A binder for this site must cover a hydrophobic stretch of helix while accommodating the acidic and basic side chains around it, which are costly to strip of water unless they find new partners. The site belongs to a DUS-like FMN-binding domain-containing protein from a Desulfobacterales bacterium, and the binder was a nanobody. Every structure and outcome described here was computed, and none was measured.

Target sequence: MDIPVIGNGDIYEPEDARRMLDTTGCALVMVARGARGNPWIFRRINALLTTGEVLPEPDLIERIALCLRHLHHMVVEHGELSGVRRMRKHIVWYTKGLRGGDALRRTLFGLESVAEVEATLKAYLIAHTRERELSSKVQGSRSNLNDLGP

Starting nanobody, the first lead: QVQLQESGGGLVQAGGSLTLSCAVSGLTSRDTDYGWFRQAPGKEREFVAAIFVIIDFTYYTDSVKGRFTISRDNAKNTVFLQMNSLKPEDTAVYYCAARLLGDGPRFRNPSSWSYWGQGTQVTVSS

Predicted structure:
């Protein structure tokens, strides 16, 4: 009876997982670095492998929302001060590659409360959503502020 | 058991207003997103608006920006869609939806939402 083989490597895209399974014959795939700030990669891998569907990567709103949900879970599990401190590594991964990401991370790492982290990430999201609408409106009209609803 | 129940649909003249309500039970986490989708006859269900509770942030599809407002009453666990300046093109069945952490990666895609209401008809006459 064969023992299931777990393949491990740099899996950043669903196709990386398919390639590993195809080239190594492993029964399972472990995702490490590719899951940092990207936990939905598991759903994307599973969809590709089971149905052939290529699910898209999340946009900015999804990334920020997931980062905050992760912060919330860390705070519930470890308390506010410890949760915020533990979350700092994950914030690096969630914010990697974002426009103005260095300044955002510098601000976030000075904060010690959930409320301040939430406010900062919300303000970043508003600015980048409003900036995109302002950029679109400079091409045609001013941005719509209804995105700031309750 | 999670349940979502829409109400407030009906017939309205173009330029008019309606408020849709979605009563939510069995789902009270701050990690919950709520949304409104709509489906016109012969068309796919399409995204209208979402509220991301944990970040207190709202997002709208382009065709409803400036006219529709999504909001939530946390005490009553109710989600609202205020629809102003209605157009015949807004005619559809409107669905309330909810999702939790770990649902799909795109909130505009109906397949990323786990919980759905039965829908309420909105008809806008010219």
């Amino acid at each position: 009876m064969d023992i299931p083989v777990i393949g491990n490597g740099d899996i950043y895209e669903p196709e990386d997982a398919r390639r590993m399974l195809d080239t190594t014959g492993c029964a399972l795939v472990m995702v490490a670095r590719g899951a940092r700030g990207n936990p939905w990669i598991f759903r994307r891998i599973n969809a590709l492998l089971t149905t052939g569907e290529v699910l898209p990567e999340p946009d900015l709103i999804e990334r920020i929302a997931l980062c905050l949900r992760h912060l919330h879970h860390m705070v519930v599990e470890h308390g506010e001060l410890s949760g915020v401190r533990r979350m700092r590594k994950h914030i690096v991964w969630y914010t990697k590659g974002l426009r103005g990401g260095d300044a955002l991370r510098r601000t976030l790492f000075g904060l010690e409360s959930v409320a301040e982290v939430e406010a900062t990430l919300k303000a970043y999201l508003i600015a980048h959503t409003r900036e995109r609408e302002l950029s679109s409106k400079v091409q045609g009209s001013r941005s719509n502020l209804n995105d700031l609803g309750p | 058991q999670v349940q979502l129940q829409e109400s407030g649909g009906g017939l309205v003249q173009a330029g008019g207003s309606l408020t849709l309500s979605c009563a939510v039970s069995g789902l009270t986490s701050r990690d919950t997103d709520y949304g409104w989708f709509r489906q016109a006859p012969g068309k796919e269900r399409e995204f209208v608006a979402a509220i991301f509770v944990i970040i207190d942030f709202t997002y709208y599809t382009d065709s409803v920006k400036g006219r529709f407002t999504i909001s939530r009453d946390n005490a009553k666990n109710t989600v609202f869609l205020q629809m102003n300046s209605l157009k015949p093109e807004d005619t559809a069945v409107y669905y309330c939806a909810a999702r939790l952490l770990g649902d799909g990666p795109r909130f505009r895609n109906p397949s990323s939402w786990s919980y759905w209401g039965q829908g309420t008809q909105v008809t806008v006459s010219s």

The first step changed binder Arg99, in CDR3, to Asn. The arginine had formed a salt bridge with target Glu62. Predicted binding was greatly reduced, and the starting design remained the current lead. The variant could not be placed reliably on the target. Losing the bridge may have contributed, although this substitution alone could not show that a positive charge was required.

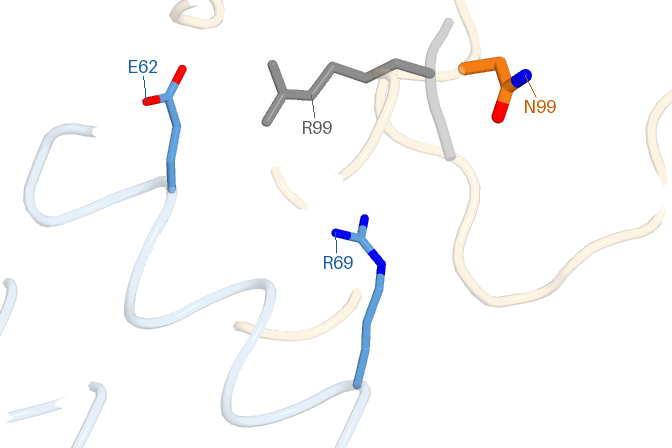
Arg99 to Asn near target Glu62 and Arg69, with the old side chain in gray, the new one in orange and target residues in blue. Only one of the repeated predictions is pictured each time, with dashes for its possible hydrogen bonds; the text follows the consensus of the predictions, so the two can differ.

Next, binder Pro105, a CDR3 residue resting against target Pro56 and Pro58, was changed to Phe. This was predicted to improve binding, and the variant became the current lead. In a shifted pose, the ring lay against target Arg43, Arg44, Leu55 and Pro56, while binder Arg99 added packing against target Glu62. A broad aromatic face probably covered this patch better than proline, since it can pack against arginines as well as ordinary hydrophobic side chains.

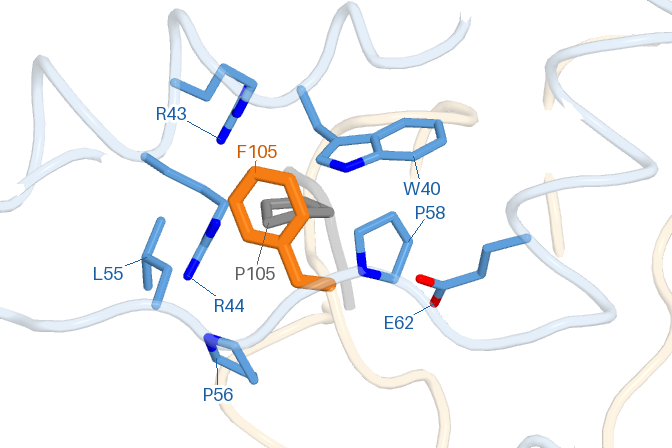
Pro105 to Phe, with target residues including Arg43, Arg44, Leu55, Pro56 and Pro58.

Binder Arg99 to Asp then reversed the charge of a side chain that both packed against and paired with target Glu62. Predicted binding was essentially unchanged, and the substitution was not kept. Asp99 made no lasting target contact, but the nanobody moved, and its Asp33 formed a salt bridge with target Arg69 while its Ile55 gained a backbone hydrogen bond to target Lys122. These gains may have offset the missing bridge and some packing lost elsewhere.

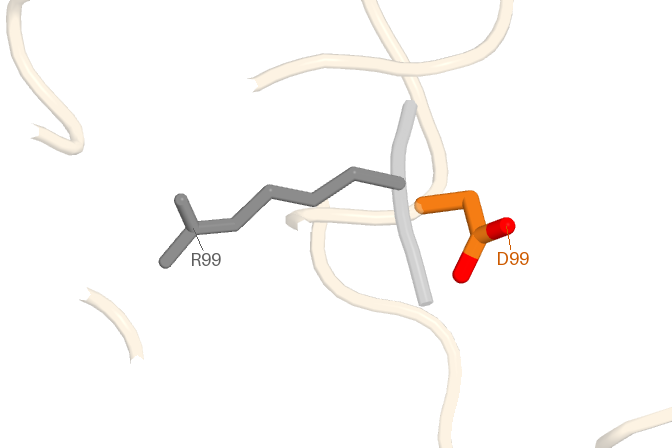
Arg99 to Asp, with the old binder laid onto the new pose and no target residue near enough to draw.

In CDR2, binder Phe52, which lay against target Ile61, was changed to Leu. By the model, this variant was far less likely to bind, so Phe52 stayed. Leucine only grazed Ile61, and the pose shifted, separating binder Phe57 from target Ile126 and binder Leu101 from target Leu66. Hydrophobicity alone seemed insufficient: the reach and flat shape of the ring may have helped seat the surrounding loops.

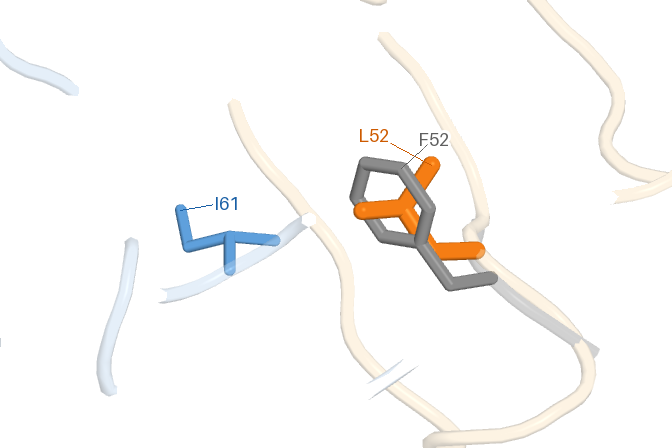
Phe52 to Leu beside target Ile61.

The same exchange was made at binder Phe57, whose ring touched target Ile61, Leu125, Ile126 and Thr129. Phe57 to Leu was expected to hurt and was set aside. The pose changed, leaving leucine against Leu125 alone. The larger ring apparently spanned neighboring target helices in a way that the shorter, branched side chain could not.

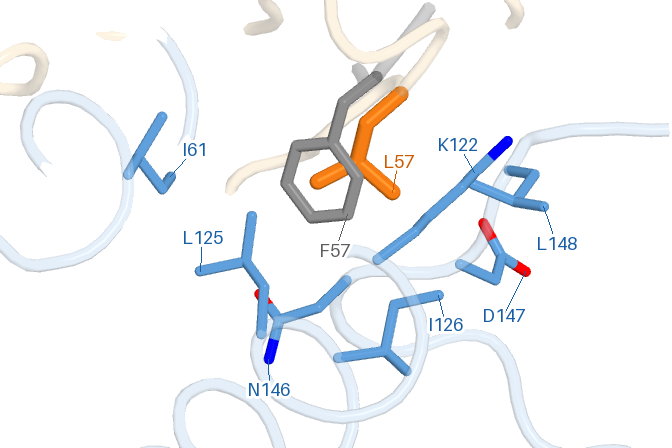
Phe57 to Leu, with target residues including Ile61, Lys122, Leu125 and Ile126.

Binder Asp56 to Gly removed a CDR2 side chain that, in the current lead, only brushed target Lys122. The substitution was predicted to impair binding severely and was dropped. No dependable pose emerged, and so faint a contact does not explain so large a loss. Glycine may have loosened the loop that presents the hydrophobic residues on either side.

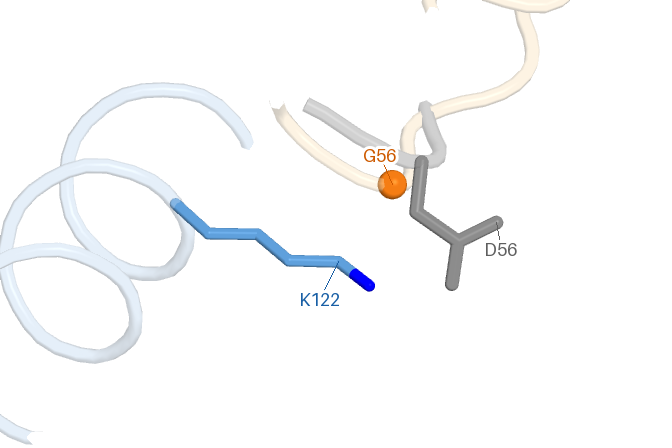
Asp56 to Gly beside target Lys122.

The following step changed binder Phe52 to Lys, replacing the ring on target Ile61 with a flexible, charged chain. Predicted binding was reduced, and the current lead stood. Lysine still touched Ile61 and formed a salt bridge with target Glu62, but in the altered pose binder Arg99 lost its own bridge to that glutamate. The new pairing thus seemed to displace an existing one, and gains elsewhere evidently did not repay the loss of the ring.

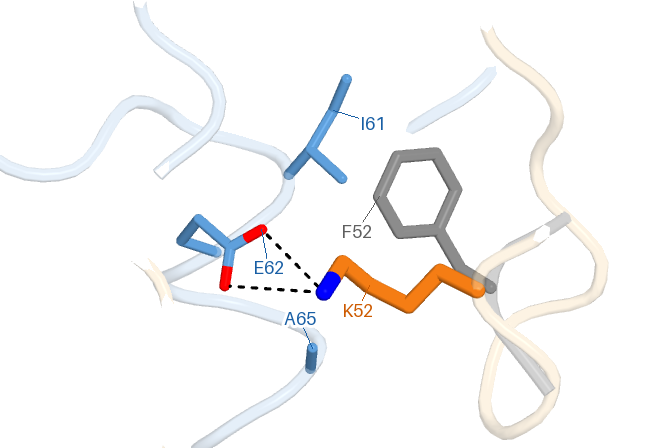
Phe52 to Lys with target Ile61, Glu62 and Ala65.

Binder Ile55, nestled against target Ala65 and Leu68, was changed to Thr. The model made this variant much less likely to bind, and isoleucine was retained. Without a trustworthy pose, the new contacts could not be read. Threonine branches like isoleucine but is smaller and carries a hydroxyl, probably a poor match for this nonpolar helix face.

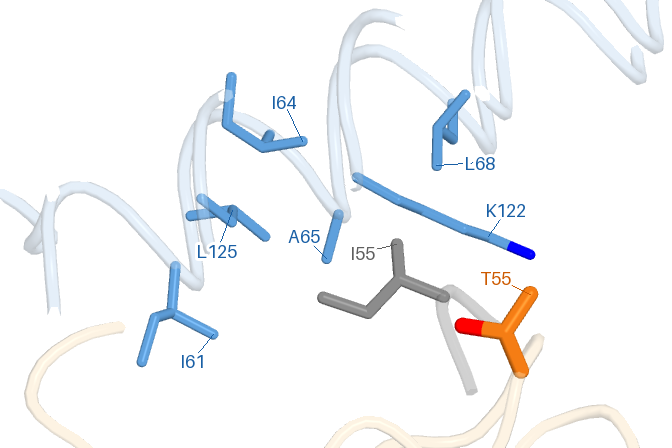
Ile55 to Thr, with the variant laid onto the earlier design's pose near target Ile64, Ala65, Leu68 and their neighbors.

Binder Arg99 to Gly took away the whole side chain that packed and paired with target Glu62. This was expected to hurt badly, so Arg99 remained. Glycine had no stable target contact. Nearby, binder Leu101 lost its packing on target Leu66 and Arg69, and binder Asp103 lost its backbone hydrogen bond to target Arg43. Since aspartate had been tolerated here, the likelier cause was disruption of CDR3 without enough compensation, rather than loss of charge alone.

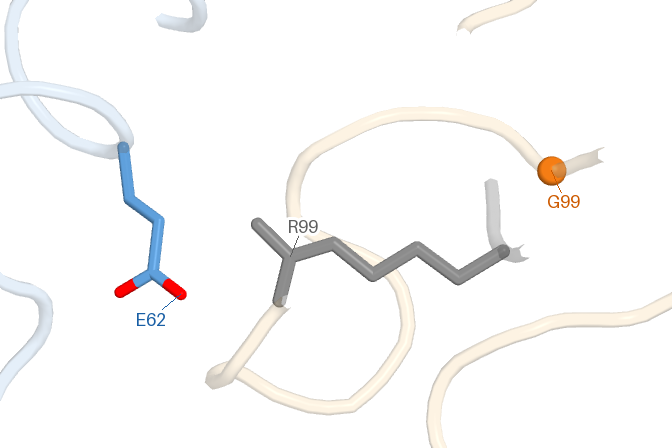
Arg99 to Gly beside target Glu62.

Binder Phe105, then in contact with target Arg43, Arg44, Leu55 and Pro56, was also changed to Gly. The change was predicted to impair binding and was not adopted. Glycine merely skimmed the target loop from Pro56 to Asp59, along with Glu62, and binder Arg99 lost its salt bridge. This supported the idea that the earlier gain at position 105 came from adding a ring, beyond any effect of removing proline.

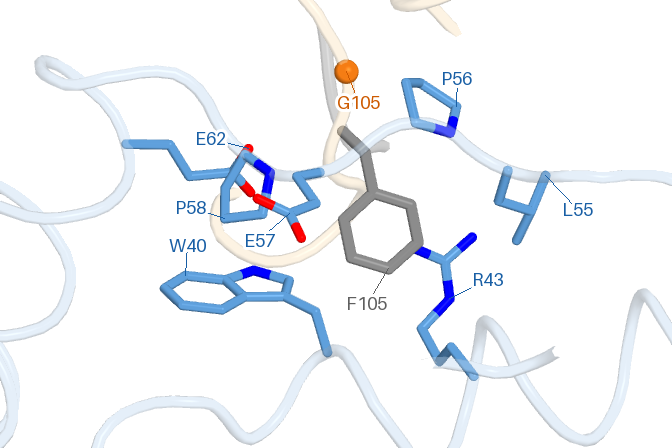
Phe105 to Gly, with target residues including Arg43, Leu55, Pro56 and Glu62.

Binder Ile55 to Gly removed the side chain that covered target Ala65 and Leu68. Predicted binding was sharply reduced, leaving the current lead in place. As with threonine, the model settled on no reliable arrangement. Together, the two variants suggested a need for nonpolar bulk here, with added backbone flexibility a possible further cost of glycine.

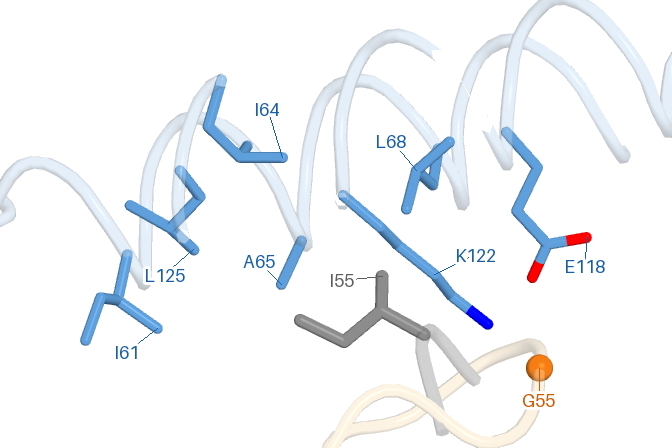
Ile55 to Gly, with target residues including Ile64, Ala65 and Leu68.

Binder Arg106 to Gly removed a CDR3 side chain that leaned on target Pro56 and hydrogen bonded to the backbone of target Asn146. Predicted binding was greatly improved, and this variant, still carrying Phe105, became the current lead. The pose shifted, and Gly106 made a backbone hydrogen bond to target Glu62. Binder Phe105 left target Arg43 and now lay among Trp40, Glu57, Pro58, Glu62 and Leu66. In CDR2, Ile54 gained contact with target Leu68, while Ile55 lost target Ala65. Glycine's small size and conformational freedom may have let the backbone approach the glutamate and reseat the neighboring ring.

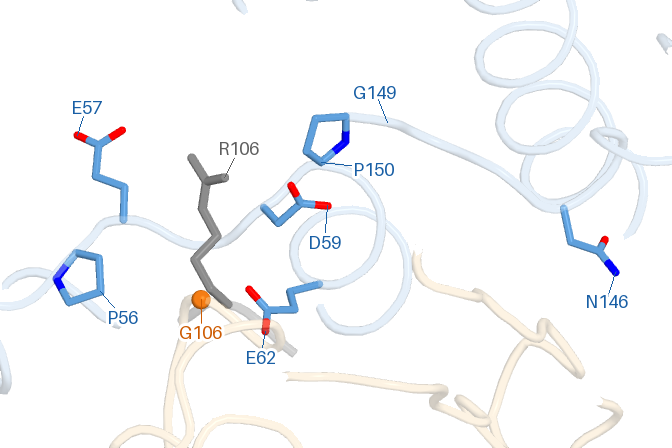
Arg106 to Gly, with target residues including Pro56, Asp59, Glu62 and Asn146.

On that background, binder Phe105 to Asp replaced the ring lying against target Trp40, Glu57, Pro58, Glu62 and Leu66. The variant was less likely to bind, by the model, and Phe105 was kept. Aspartate retained only the Trp40 contact, although binder Asp31 gained a salt bridge with target Arg69 as the pose moved. Lost packing probably mattered, as with glycine, and the nearby target glutamates may also have disfavored a negative charge.

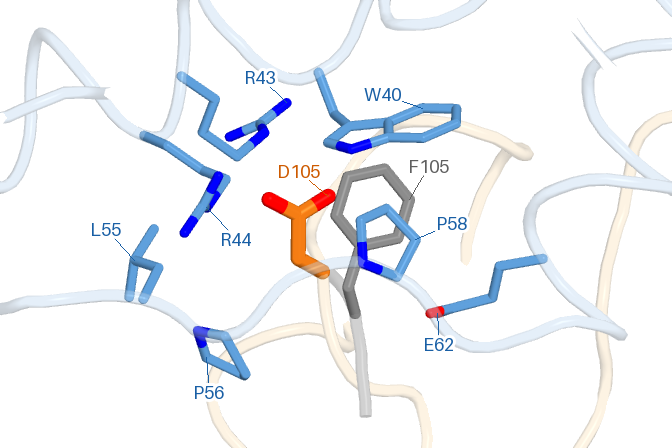
Phe105 to Asp, with target residues including Trp40, Arg43, Pro58 and Glu62.

Binder Leu101 was changed to Met. The leucine had touched target Ala65, Leu66 and Arg69 and made a backbone hydrogen bond to that arginine. Predicted binding stayed about the same, so leucine remained. Methionine reproduced all of these interactions, and extra packing in CDR2 brought no clear benefit. Either nonpolar side chain seemed able to fill the space while preserving the backbone bond.

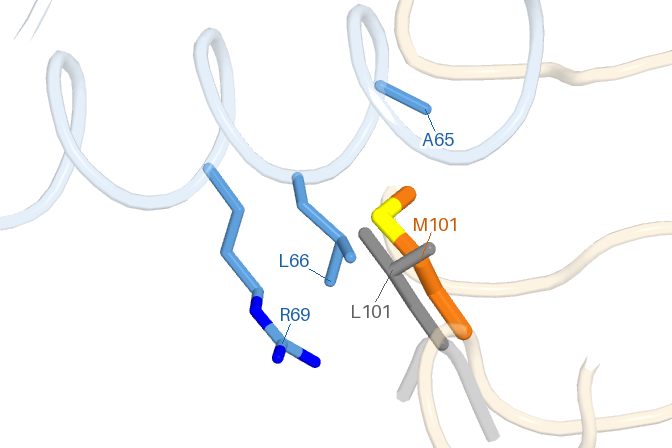
Leu101 to Met with target Ala65, Leu66 and Arg69.

Binder Asp56, which now held target Lys122 through a salt bridge and a backbone hydrogen bond, was changed to Tyr. This was expected neither to help nor to hurt appreciably, and it was not carried forward. The pose shifted, and tyrosine scarcely reached Lys122. The contacts do not explain this tolerance, but the contrast with glycine suggested that loop shape mattered more here than charge.

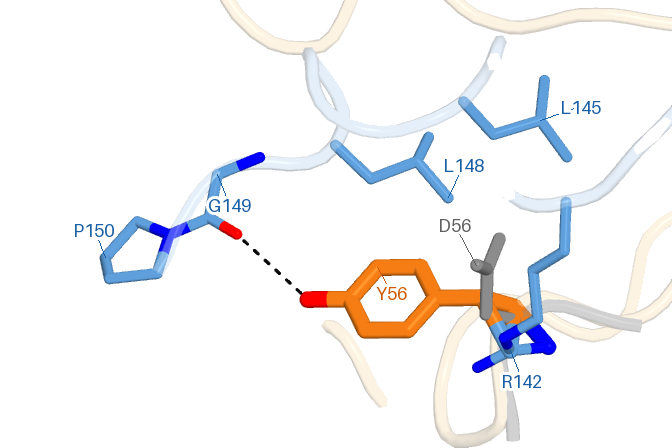
Asp56 to Tyr, with the old binder laid onto the new pose near target Arg142, Leu145, Leu148, Gly149 and Pro150.

The best design overall combined Pro105 to Phe with Arg106 to Gly. It was predicted to bind far better than the starting nanobody, and its interface was modelled with confidence.

Final nanobody: QVQLQESGGGLVQAGGSLTLSCAVSGLTSRDTDYGWFRQAPGKEREFVAAIFVIIDFTYYTDSVKGRFTISRDNAKNTVFLQMNSLKPEDTAVYYCAARLLGDGFGFRNPSSWSYWGQGTQVTVSS

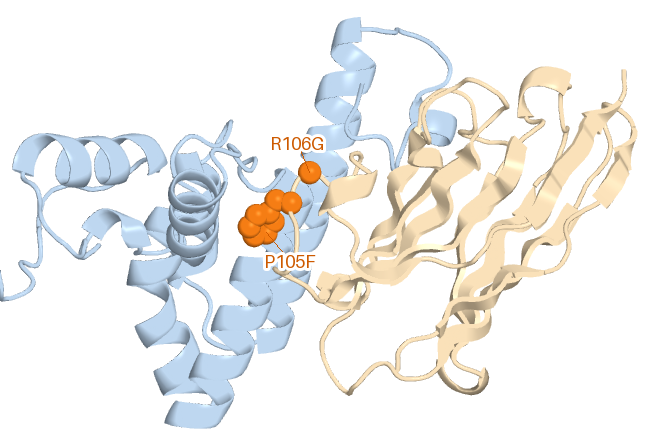
The whole final complex, with the target in pale blue, the binder in pale orange and the side chains that differ from the start as orange spheres.

For this target, the predictions favor a hydrophobic CDR2 laid across the helices. That means aromatic rings at binder positions 52 and 57 over target Ile61, with the latter also reaching Leu125 and Ile126, and nonpolar bulk at binder position 55 against target Leu68. In CDR3 they favor leucine or methionine at 101, a ring at 105 beside target Trp40 and Pro58, and glycine at 106, whose backbone can bond to target Glu62. Binder Arg99 pairs with the same glutamate, although aspartate was tolerated in a different pose. Binder Ile54, Phe107 and Arg108 also contribute to the modelled interface, but were never varied.

The predictions argue against shrinking the rings, placing lysine at 52, threonine at 55, asparagine at 99 or aspartate at 105, and introducing glycine at 55, 56, 99 or 105. Overall, they favor keeping the hydrophobic cover intact over trading it for a new salt bridge.